# Mutations in a minibinder against Holliday junction resolvase RuvX

The target is the Holliday junction resolvase RuvX from Micrococcaceae.

Target sequence: MTSRRGVRLGLDVGSVRVGLAQSDPDALLATPLRTLQRDARKGSDLNIVVKEALSQQVHIIYVGLPQTLRGSESASAEAARLLAQELAGRLAAAGSTAEVRLVDERFSTTTAHRQLHQAGVPGRAHRKVVDQMAAAGILQHALEIEKSTGSPAGQAVQAKIGTDDGGTGESRAGGHSVAE

Starting binder: QEEEEEEEEEELLQKLMQKFFKMVLKAVREVLREEGLSSEKGLRKLLAKVMNWLQKNPDVVLEYLEEMAEHEDEEDEEEQQRLVKAMVERIKNQ

A model of the two together, with the target as the first chain:
């Protein structure tokens, strides 16, 4: 059963920074990994994530989706969806089999992140710790859902298909996992 | 030159974070073992509680990272492990 073993990654997508976390192969504990600078134009942060996914043979990458309590989409949610779609495309182009999934953040640590900004001028290390802990929280939540349901958390994100198969509706074999 | 220093700082932070969370996992397992509660469900429940607490207390995480950066020998690591276990015990009892 693939959901029993393999490293997972978690991303907390901000407008300026991306927090990155990883799990152990047994999917027990999410731990902070690093903080990346968000590069929406060139995607240099996504290249780093792809390298990480290849080097650890990552099974699933969870991207936090910051929705409001009513479920409406904000600019932050749209940015997270766009990042996830681009990441899925880069993973596929690099030959990774890692699946990208969006996970609802409504009960994760958005409050801690905002309080840090209101509390003044935090040190650079403190900001990185906050971002990485947020990513770890998103990932830990996804791991708990995996264990309780026996299935990956959230919603699968598909890479864009750049060929003429858009008119048939067929999925390419081995191009992405069958999602709900 | 500045990008190289920033990369070295990020690598150090990664190492310390991984070390800290390995200590957290070990502490959680030890606390549960001492109480006869070593089920996987118990492990995941306490880990979730500890992770939720740490997310709300990033200053505490930073304190442990600074301690580990300044004190690196095996005796320091044993003391750090004991401190992490005490933290887990306090969180468990909240």
């Amino acid at each position: 059963m693939t959901s029993r073993r393999g490293v997972r990654l978690g991303l907390d997508v901000g407008s300026v920074r991306v927090g990155l976390a990883q799990s152990d192969p047994d999917a027990l504990l999410a731990t902070p990994l690093r903080t990346l600078q968000r590069d929406a134009r060139k995607g240099s942060d996504l290249n780093i994530v792809v390298k990480e996914a290849l080097s650890q043979q990552v099974h699933i990458i969870y991207v936090g989706l910051p929705q409001t309590l009513r479920g409406s989409e904000s600019a932050s949610a749209e940015a997270a969806r766009l990042l996830a779609q681009e990441l899925a495309g880069r993973l596929a182009a690099a030959g990774s089999t890692a699946e990208v999934r969006l996970v609802d953040e409504r009960f994760s640590t958005t409050t801690a992140h905002r309080q840090l900004h209101q509390a003044g001028v935090p040190g650079r290390a403190h900001r990185k710790v906050v971002d990485q802990m947020a990513a770890a929280g998103i990932l830990q939540h996804a791991l708990e859902i995996e264990k309780s349901t026996g299935s990956p958390a959230g919603q699968a994100v598909q890479a864009k298909i750049g060929t003429d198969d858009g008119g048939t509706g067929e999925s390419r074999a081995g191009g992405h996992s069958v999602a709900e | 030159q500045e990008e190289e220093e920033e990369e070295e700082e990020e690598e150090l932070l990664q190492k310390l974070m991984q070390k800290f969370f390995k200590m957290v996992l070990k502490a959680v397992r030890e606390v549960l073992r001492e109480e006869g509660l070593s089920s996987e469900k118990g492990l995941r429940k306490l880990l979730a509680k500890v992770m939720n607490w740490l997310q709300k207390n990033p200053d505490v995480v930073l304190e442990y990272l600074e301690e580990m950066a300044e004190h690196e020998d095996e005796e320091d690591e044993e003391e750090q492990q004991r401190l992490v276990k005490a933290m887990v015990e306090r969180i468990k009892n909240q």

All structures and mutational effects described here are computed rather than measured.

## Tryptophan in place of Glu6

Binder Glu6, in helix 1, forms a salt bridge with target Arg124. With tryptophan there, the predicted interaction matches that of the parent sequence, meaning the best design so far, which stays unchanged. The ring lies against target Arg17, Thr35, Gln37, Arg124 and Lys128, perhaps offsetting the lost charge pair.

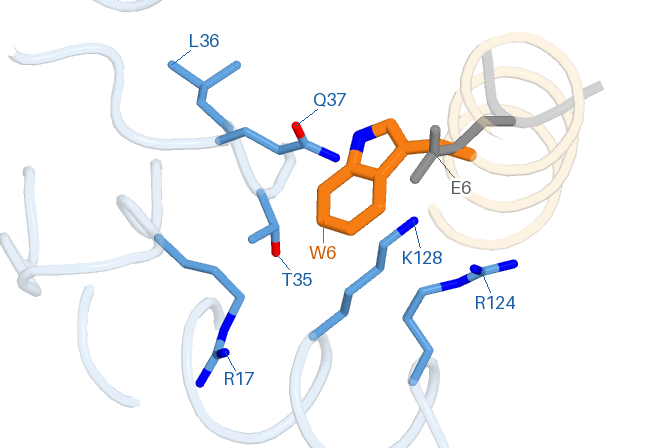
Tryptophan in place of Glu6 near target Arg124 and Lys128, with the old side chain gray, the new orange and target residues blue. Here and below, any dashes link polar atoms that lie close in one sampled model; the discussion ignores those that don't recur across predictions.

## Arginine in place of Met17

Binder Met17, in helix 1, rests against target Pro32 and Val129. In the arginine mutant, predicted recognition is far poorer. No reliable pose emerges; this nonpolar patch probably cannot accommodate a charge.

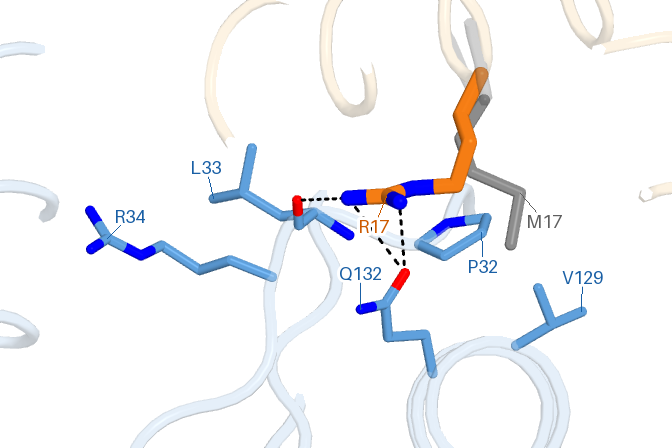
Arginine in place of Met17, with target Pro32 and Val129.

## Asparagine in place of Arg44

Binder Arg44, in helix 2, hydrogen-bonds to the backbone of target Ala27 and lies along Leu28 and the like-charged Lys147. Set against the parent sequence, the mutant shows inferior predicted binding. Asparagine hydrogen-bonds to target Lys147 but seems too short to maintain the loop contacts.

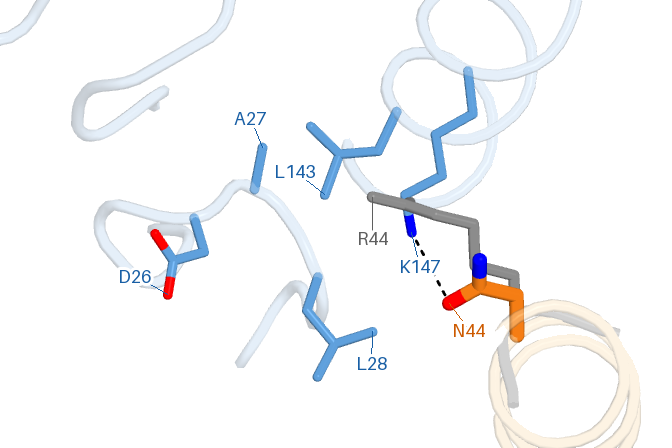
Asparagine in place of Arg44, with target Ala27, Leu28 and Lys147.

## Aspartate in place of Glu10

Binder Glu10, in helix 1, hydrogen-bonds to the backbone of target Thr35 and pairs with Lys128. With aspartate, the binder is expected to stick about as before, and the parent sequence stands. The hydrogen bond disappears, but the surviving salt bridge apparently suffices.

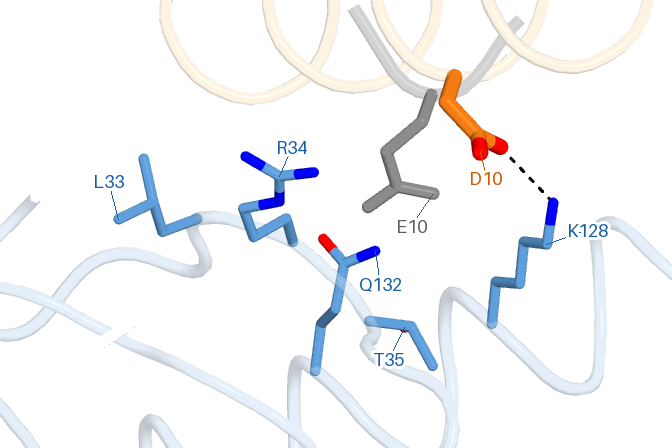
Aspartate in place of Glu10, with target Thr35 and Lys128.

## Methionine in place of Ala48

Binder Ala48, in helix 2, touches target Glu144. Once methionine is introduced, the predicted interaction is strengthened, and this mutant becomes the parent sequence. The longer, flexible chain reaches target Gln140 and His141, probably covering surface that alanine leaves open.

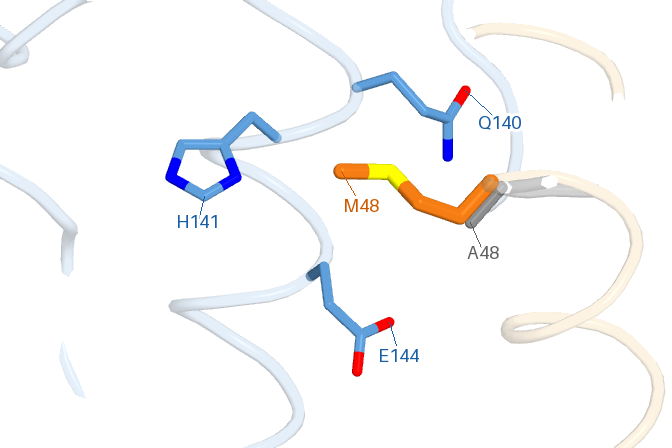
Methionine in place of Ala48, with target Gln140, His141 and Glu144.

## Aspartate in place of Glu40, isoleucine in place of Met51

In binder helix 2, Glu40 now only grazes target Lys147, while Met51 contacts target Leu29 and Gln140. Predicted recognition improves in the double mutant, and both mutations are carried forward. Aspartate forms a salt bridge with Lys147, and isoleucine keeps methionine's partners. Either the charge pair or the more rigid hydrophobic side chain could be responsible.

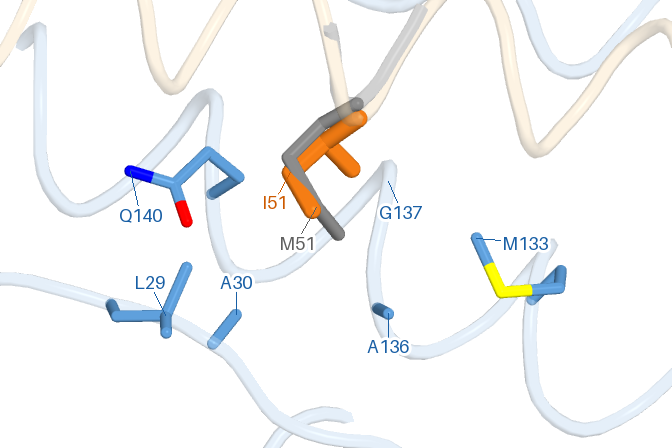
Isoleucine in place of Met51, with target Leu29 and Gln140.

## Asparagine in place of Phe21, glutamine in place of Arg44

Binder Phe21, in helix 1, covers target Leu29, Thr31, Pro32 and Met133, while binder Arg44 holds the target's Ala27–Leu28 loop. Compared with the parent sequence, predicted binding is far inferior. Asparagine retains only Pro32, glutamine bonds to the Leu28 backbone instead, and binder Leu43 and Leu47 lose target Leu28. Reduced hydrophobic burial is a plausible cause, though the mutations cannot be separated.

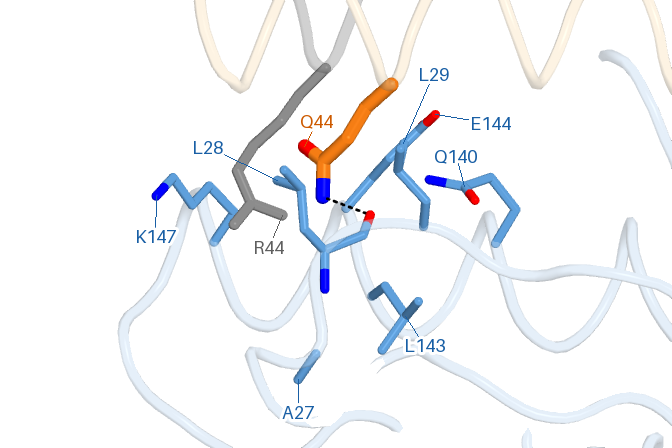
Glutamine in place of Arg44, with target Ala27, Leu28 and Glu144.

## Glutamine in place of Glu10, phenylalanine in place of Met48

Binder Glu10 engages target Thr35 and Lys128; binder Met48 lies against target Gln140, His141 and Glu144. This mutant is expected to hold about as tightly as the parent sequence and is not adopted. Glutamine loses the salt bridge but keeps the Thr35 hydrogen bond and touches Arg34, while phenylalanine retains Gln140 and His141. These contacts may be enough to compensate.

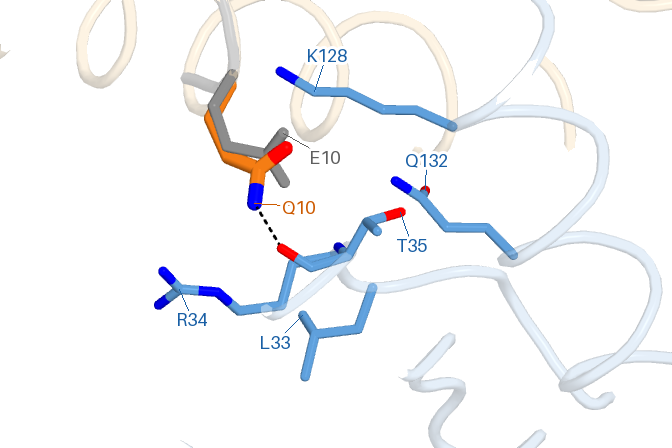
Glutamine in place of Glu10, with target Arg34, Thr35 and Lys128.

## Lysine in place of Asn52

Binder Asn52, in helix 2, has no persistent target contact. Once lysine replaces it, the predicted interaction is undermined. Lysine has none either, so the contacts leave the loss unexplained.

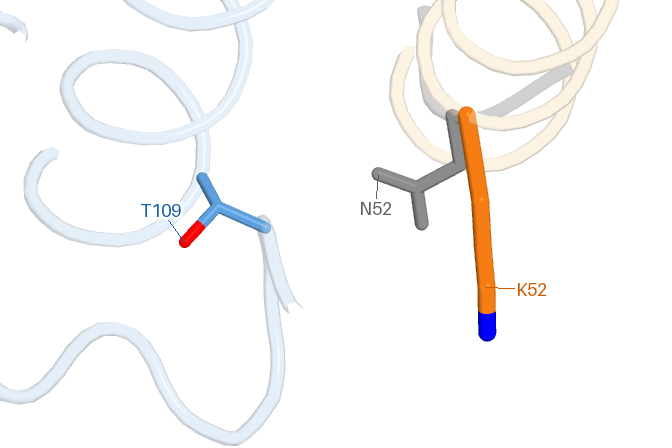
Lysine in place of Asn52, with target Thr109.

## Phenylalanine in place of Leu54

Binder Leu54, in helix 2, only brushes target Met133. In the phenylalanine mutant, predicted recognition is improved, making it the new parent sequence. The ring settles against Met133, probably benefiting from greater reach and the favorable pairing of aromatic rings with sulfur.

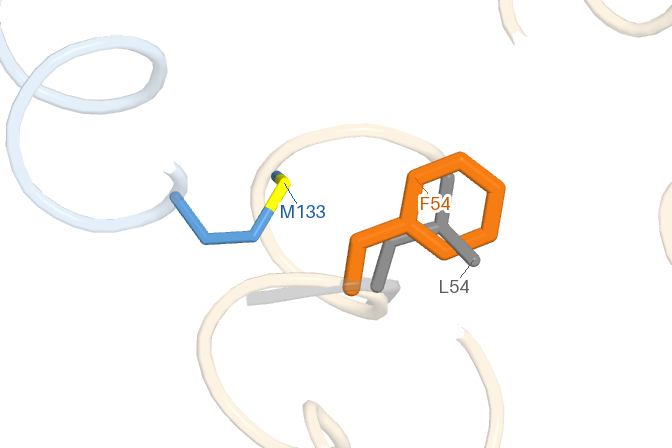
Phenylalanine in place of Leu54, with target Met133.

## Arginine in place of Glu10, tryptophan in place of Arg29

In binder helix 1, Glu10 contacts target Arg34, Thr35 and Lys128, while Arg29 scarcely reaches target Leu28. Against the parent sequence, computed binding proves far inferior. The new arginine sits near the positive Lys128, tryptophan finds no lasting partner, and binder Asp40 and Arg44 lose their salt bridge and hydrogen bond, respectively. Repulsion is a likely contributor, although neither mutation is tested alone.

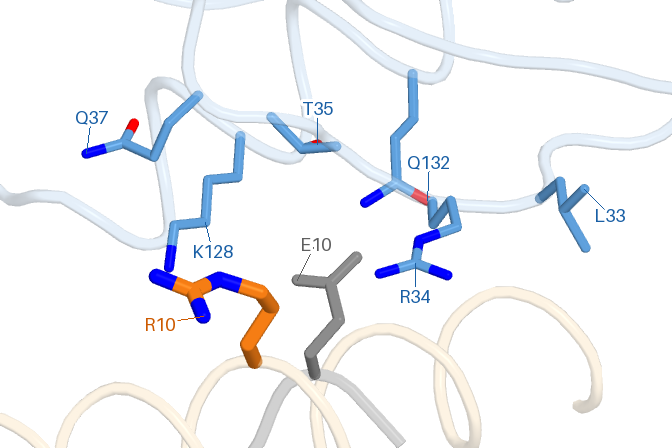
Arginine in place of Glu10, with target Arg34, Thr35 and Lys128.

## Aspartate in place of Glu10, in the Phe54 background

Binder Glu10 still meets target Arg34, Thr35 and Lys128. Put simply, aspartate is predicted to leave the grip much as it was, so glutamate stays. Only the Lys128 salt bridge persists, now joined by another from binder Glu6, again suggesting that charge pairing is sufficient here.

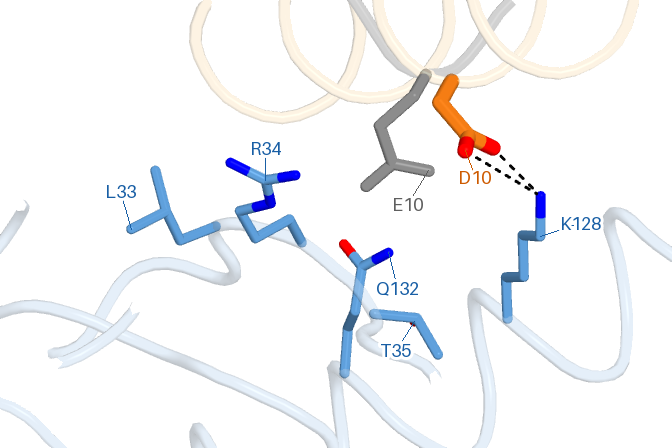
Aspartate in place of Glu10, with target Arg34 and Lys128.

## Phenylalanine in place of Met48

Binder Met48 spans target Gln140, His141 and Glu144. With phenylalanine as the only mutation, the predicted interaction weakens. The ring keeps all three partners, but binder Phe54 loses target Met133. The ring may disturb that packing, which would fit its apparent tolerance in the earlier double mutant lacking Phe54.

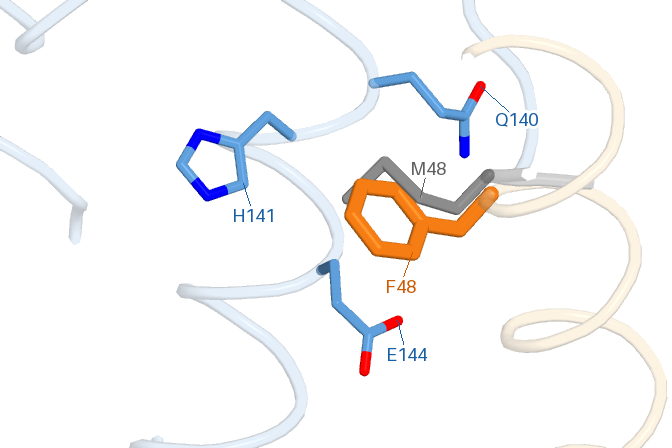
Phenylalanine in place of Met48, with target Gln140, His141 and Glu144.

## Leucine in place of Gln18

Binder Gln18, in helix 1, skims target Gln22, Thr31, Pro32 and Leu33. Predicted recognition by the leucine mutant is comparable to that of the parent sequence, which is retained. Leucine only grazes Thr31, so it probably buries too little surface to help.

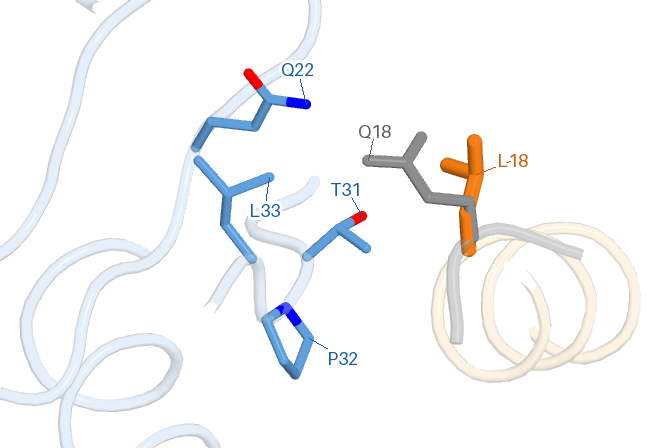
Leucine in place of Gln18, with target Thr31, Pro32 and Leu33.

## Methionine in place of Glu10

Binder Glu10 touches target Arg34 and makes polar bonds to Thr35 and Lys128. Measured against the parent sequence, the mutant has inferior predicted binding. Methionine merely brushes these residues. Since the tolerated aspartate and glutamine each keep one polar bond, the position seems to need at least one.

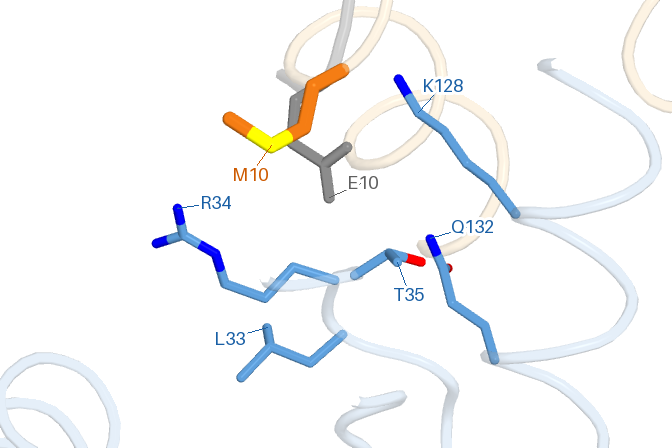
Methionine in place of Glu10, with target Arg34, Thr35 and Lys128.

## Glutamate in place of Gln55

Binder Gln55, in helix 2, rests on target Ala134. With glutamate, the binder should stick about as before, according to the prediction, and the mutation is set aside. Glutamate keeps Ala134 and hydrogen-bonds to target Thr109, a gain perhaps offset by the cost of shielding its charge from water.

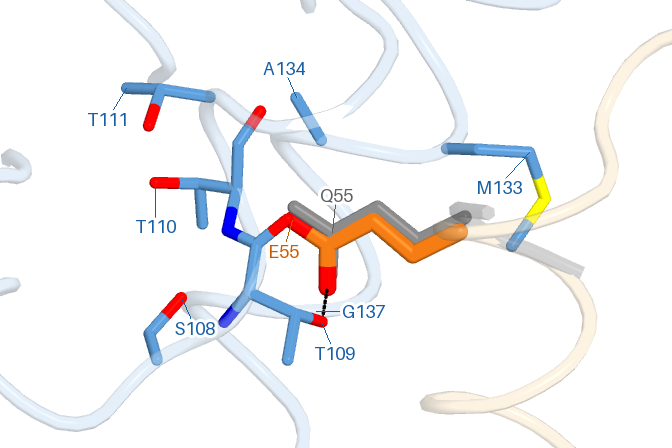
Glutamate in place of Gln55, with target Thr109 and Ala134.

## Asparagine in place of Asp40, lysine in place of Pro58

Binder Asp40 pairs with target Lys147, and binder Pro58, in helix 3, fits against target Gln115 and Val130. Once both are replaced, the predicted interaction is severely undermined. No dependable pose remains; the lost salt bridge, the loss of proline's compact, rigid ring, or both may be responsible.

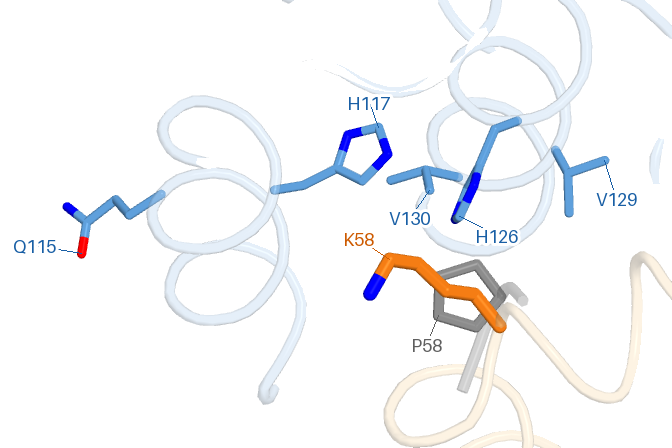
Lysine in place of Pro58, with target Gln115 and Val130.

## Methionine in place of Asp59, tyrosine in place of Val61

In binder helix 3, Asp59 lightly touches target His126, and Val61 contacts target Val129. Predicted recognition by this mutant is far poorer than by the parent sequence. Its pose is uncertain; tyrosine may crowd a site suited to valine, but methionine could also contribute.

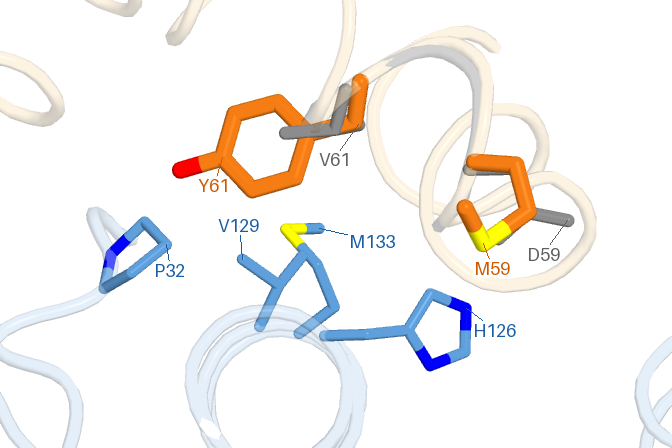
Methionine in place of Asp59 and tyrosine in place of Val61, laid onto the parent pose with target His126 and Val129.

## The resulting design

The best design carries aspartate in place of Glu40, methionine in place of Ala48, isoleucine in place of Met51 and phenylalanine in place of Leu54. Its interface is confidently modelled, and its predicted binding far exceeds that of the starting binder.

Final binder: QEEEEEEEEEELLQKLMQKFFKMVLKAVREVLREEGLSSDKGLRKLLMKVINWFQKNPDVVLEYLEEMAEHEDEEDEEEQQRLVKAMVERIKNQ

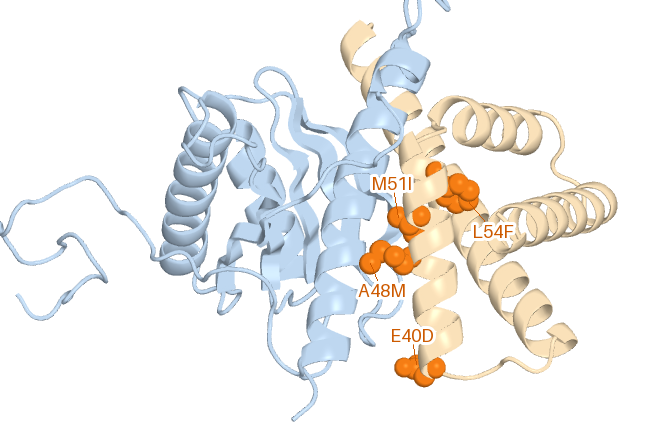
The final complex, with the target pale blue, the binder pale orange and side chains that differ from the start as orange spheres.

## What RuvX wants from a binder

The predictions favor a hydrophobic center. Binder Met17, Phe21 and Phe54 cover the target surface formed by Pro32, Val129 and Met133, while binder Leu43, Leu47 and Ile51 cover the target's Leu28–Leu29 loop. Flexible methionine suits binder position 48, against target Gln140, His141 and Glu144. Compact Pro58 and Val61 are worth keeping in the binder, although they are changed only in double mutants.

At the edges, the favored binder has an acid or a hydrogen-bonding amide at position 10, near target Thr35 and Lys128, aspartate at 40 facing target Lys147, and arginine at 44 reaching the target Ala27 backbone. Binder positions 6, 18 and 55 tolerate the mutations tried.

The predictions argue against a positive charge at binder position 17, methionine at 10, asparagine at 44, lysine at 52, and phenylalanine at 48 alongside Phe54. On the weaker evidence of double mutants, they also discourage arginine at 10 and a small polar residue at 21.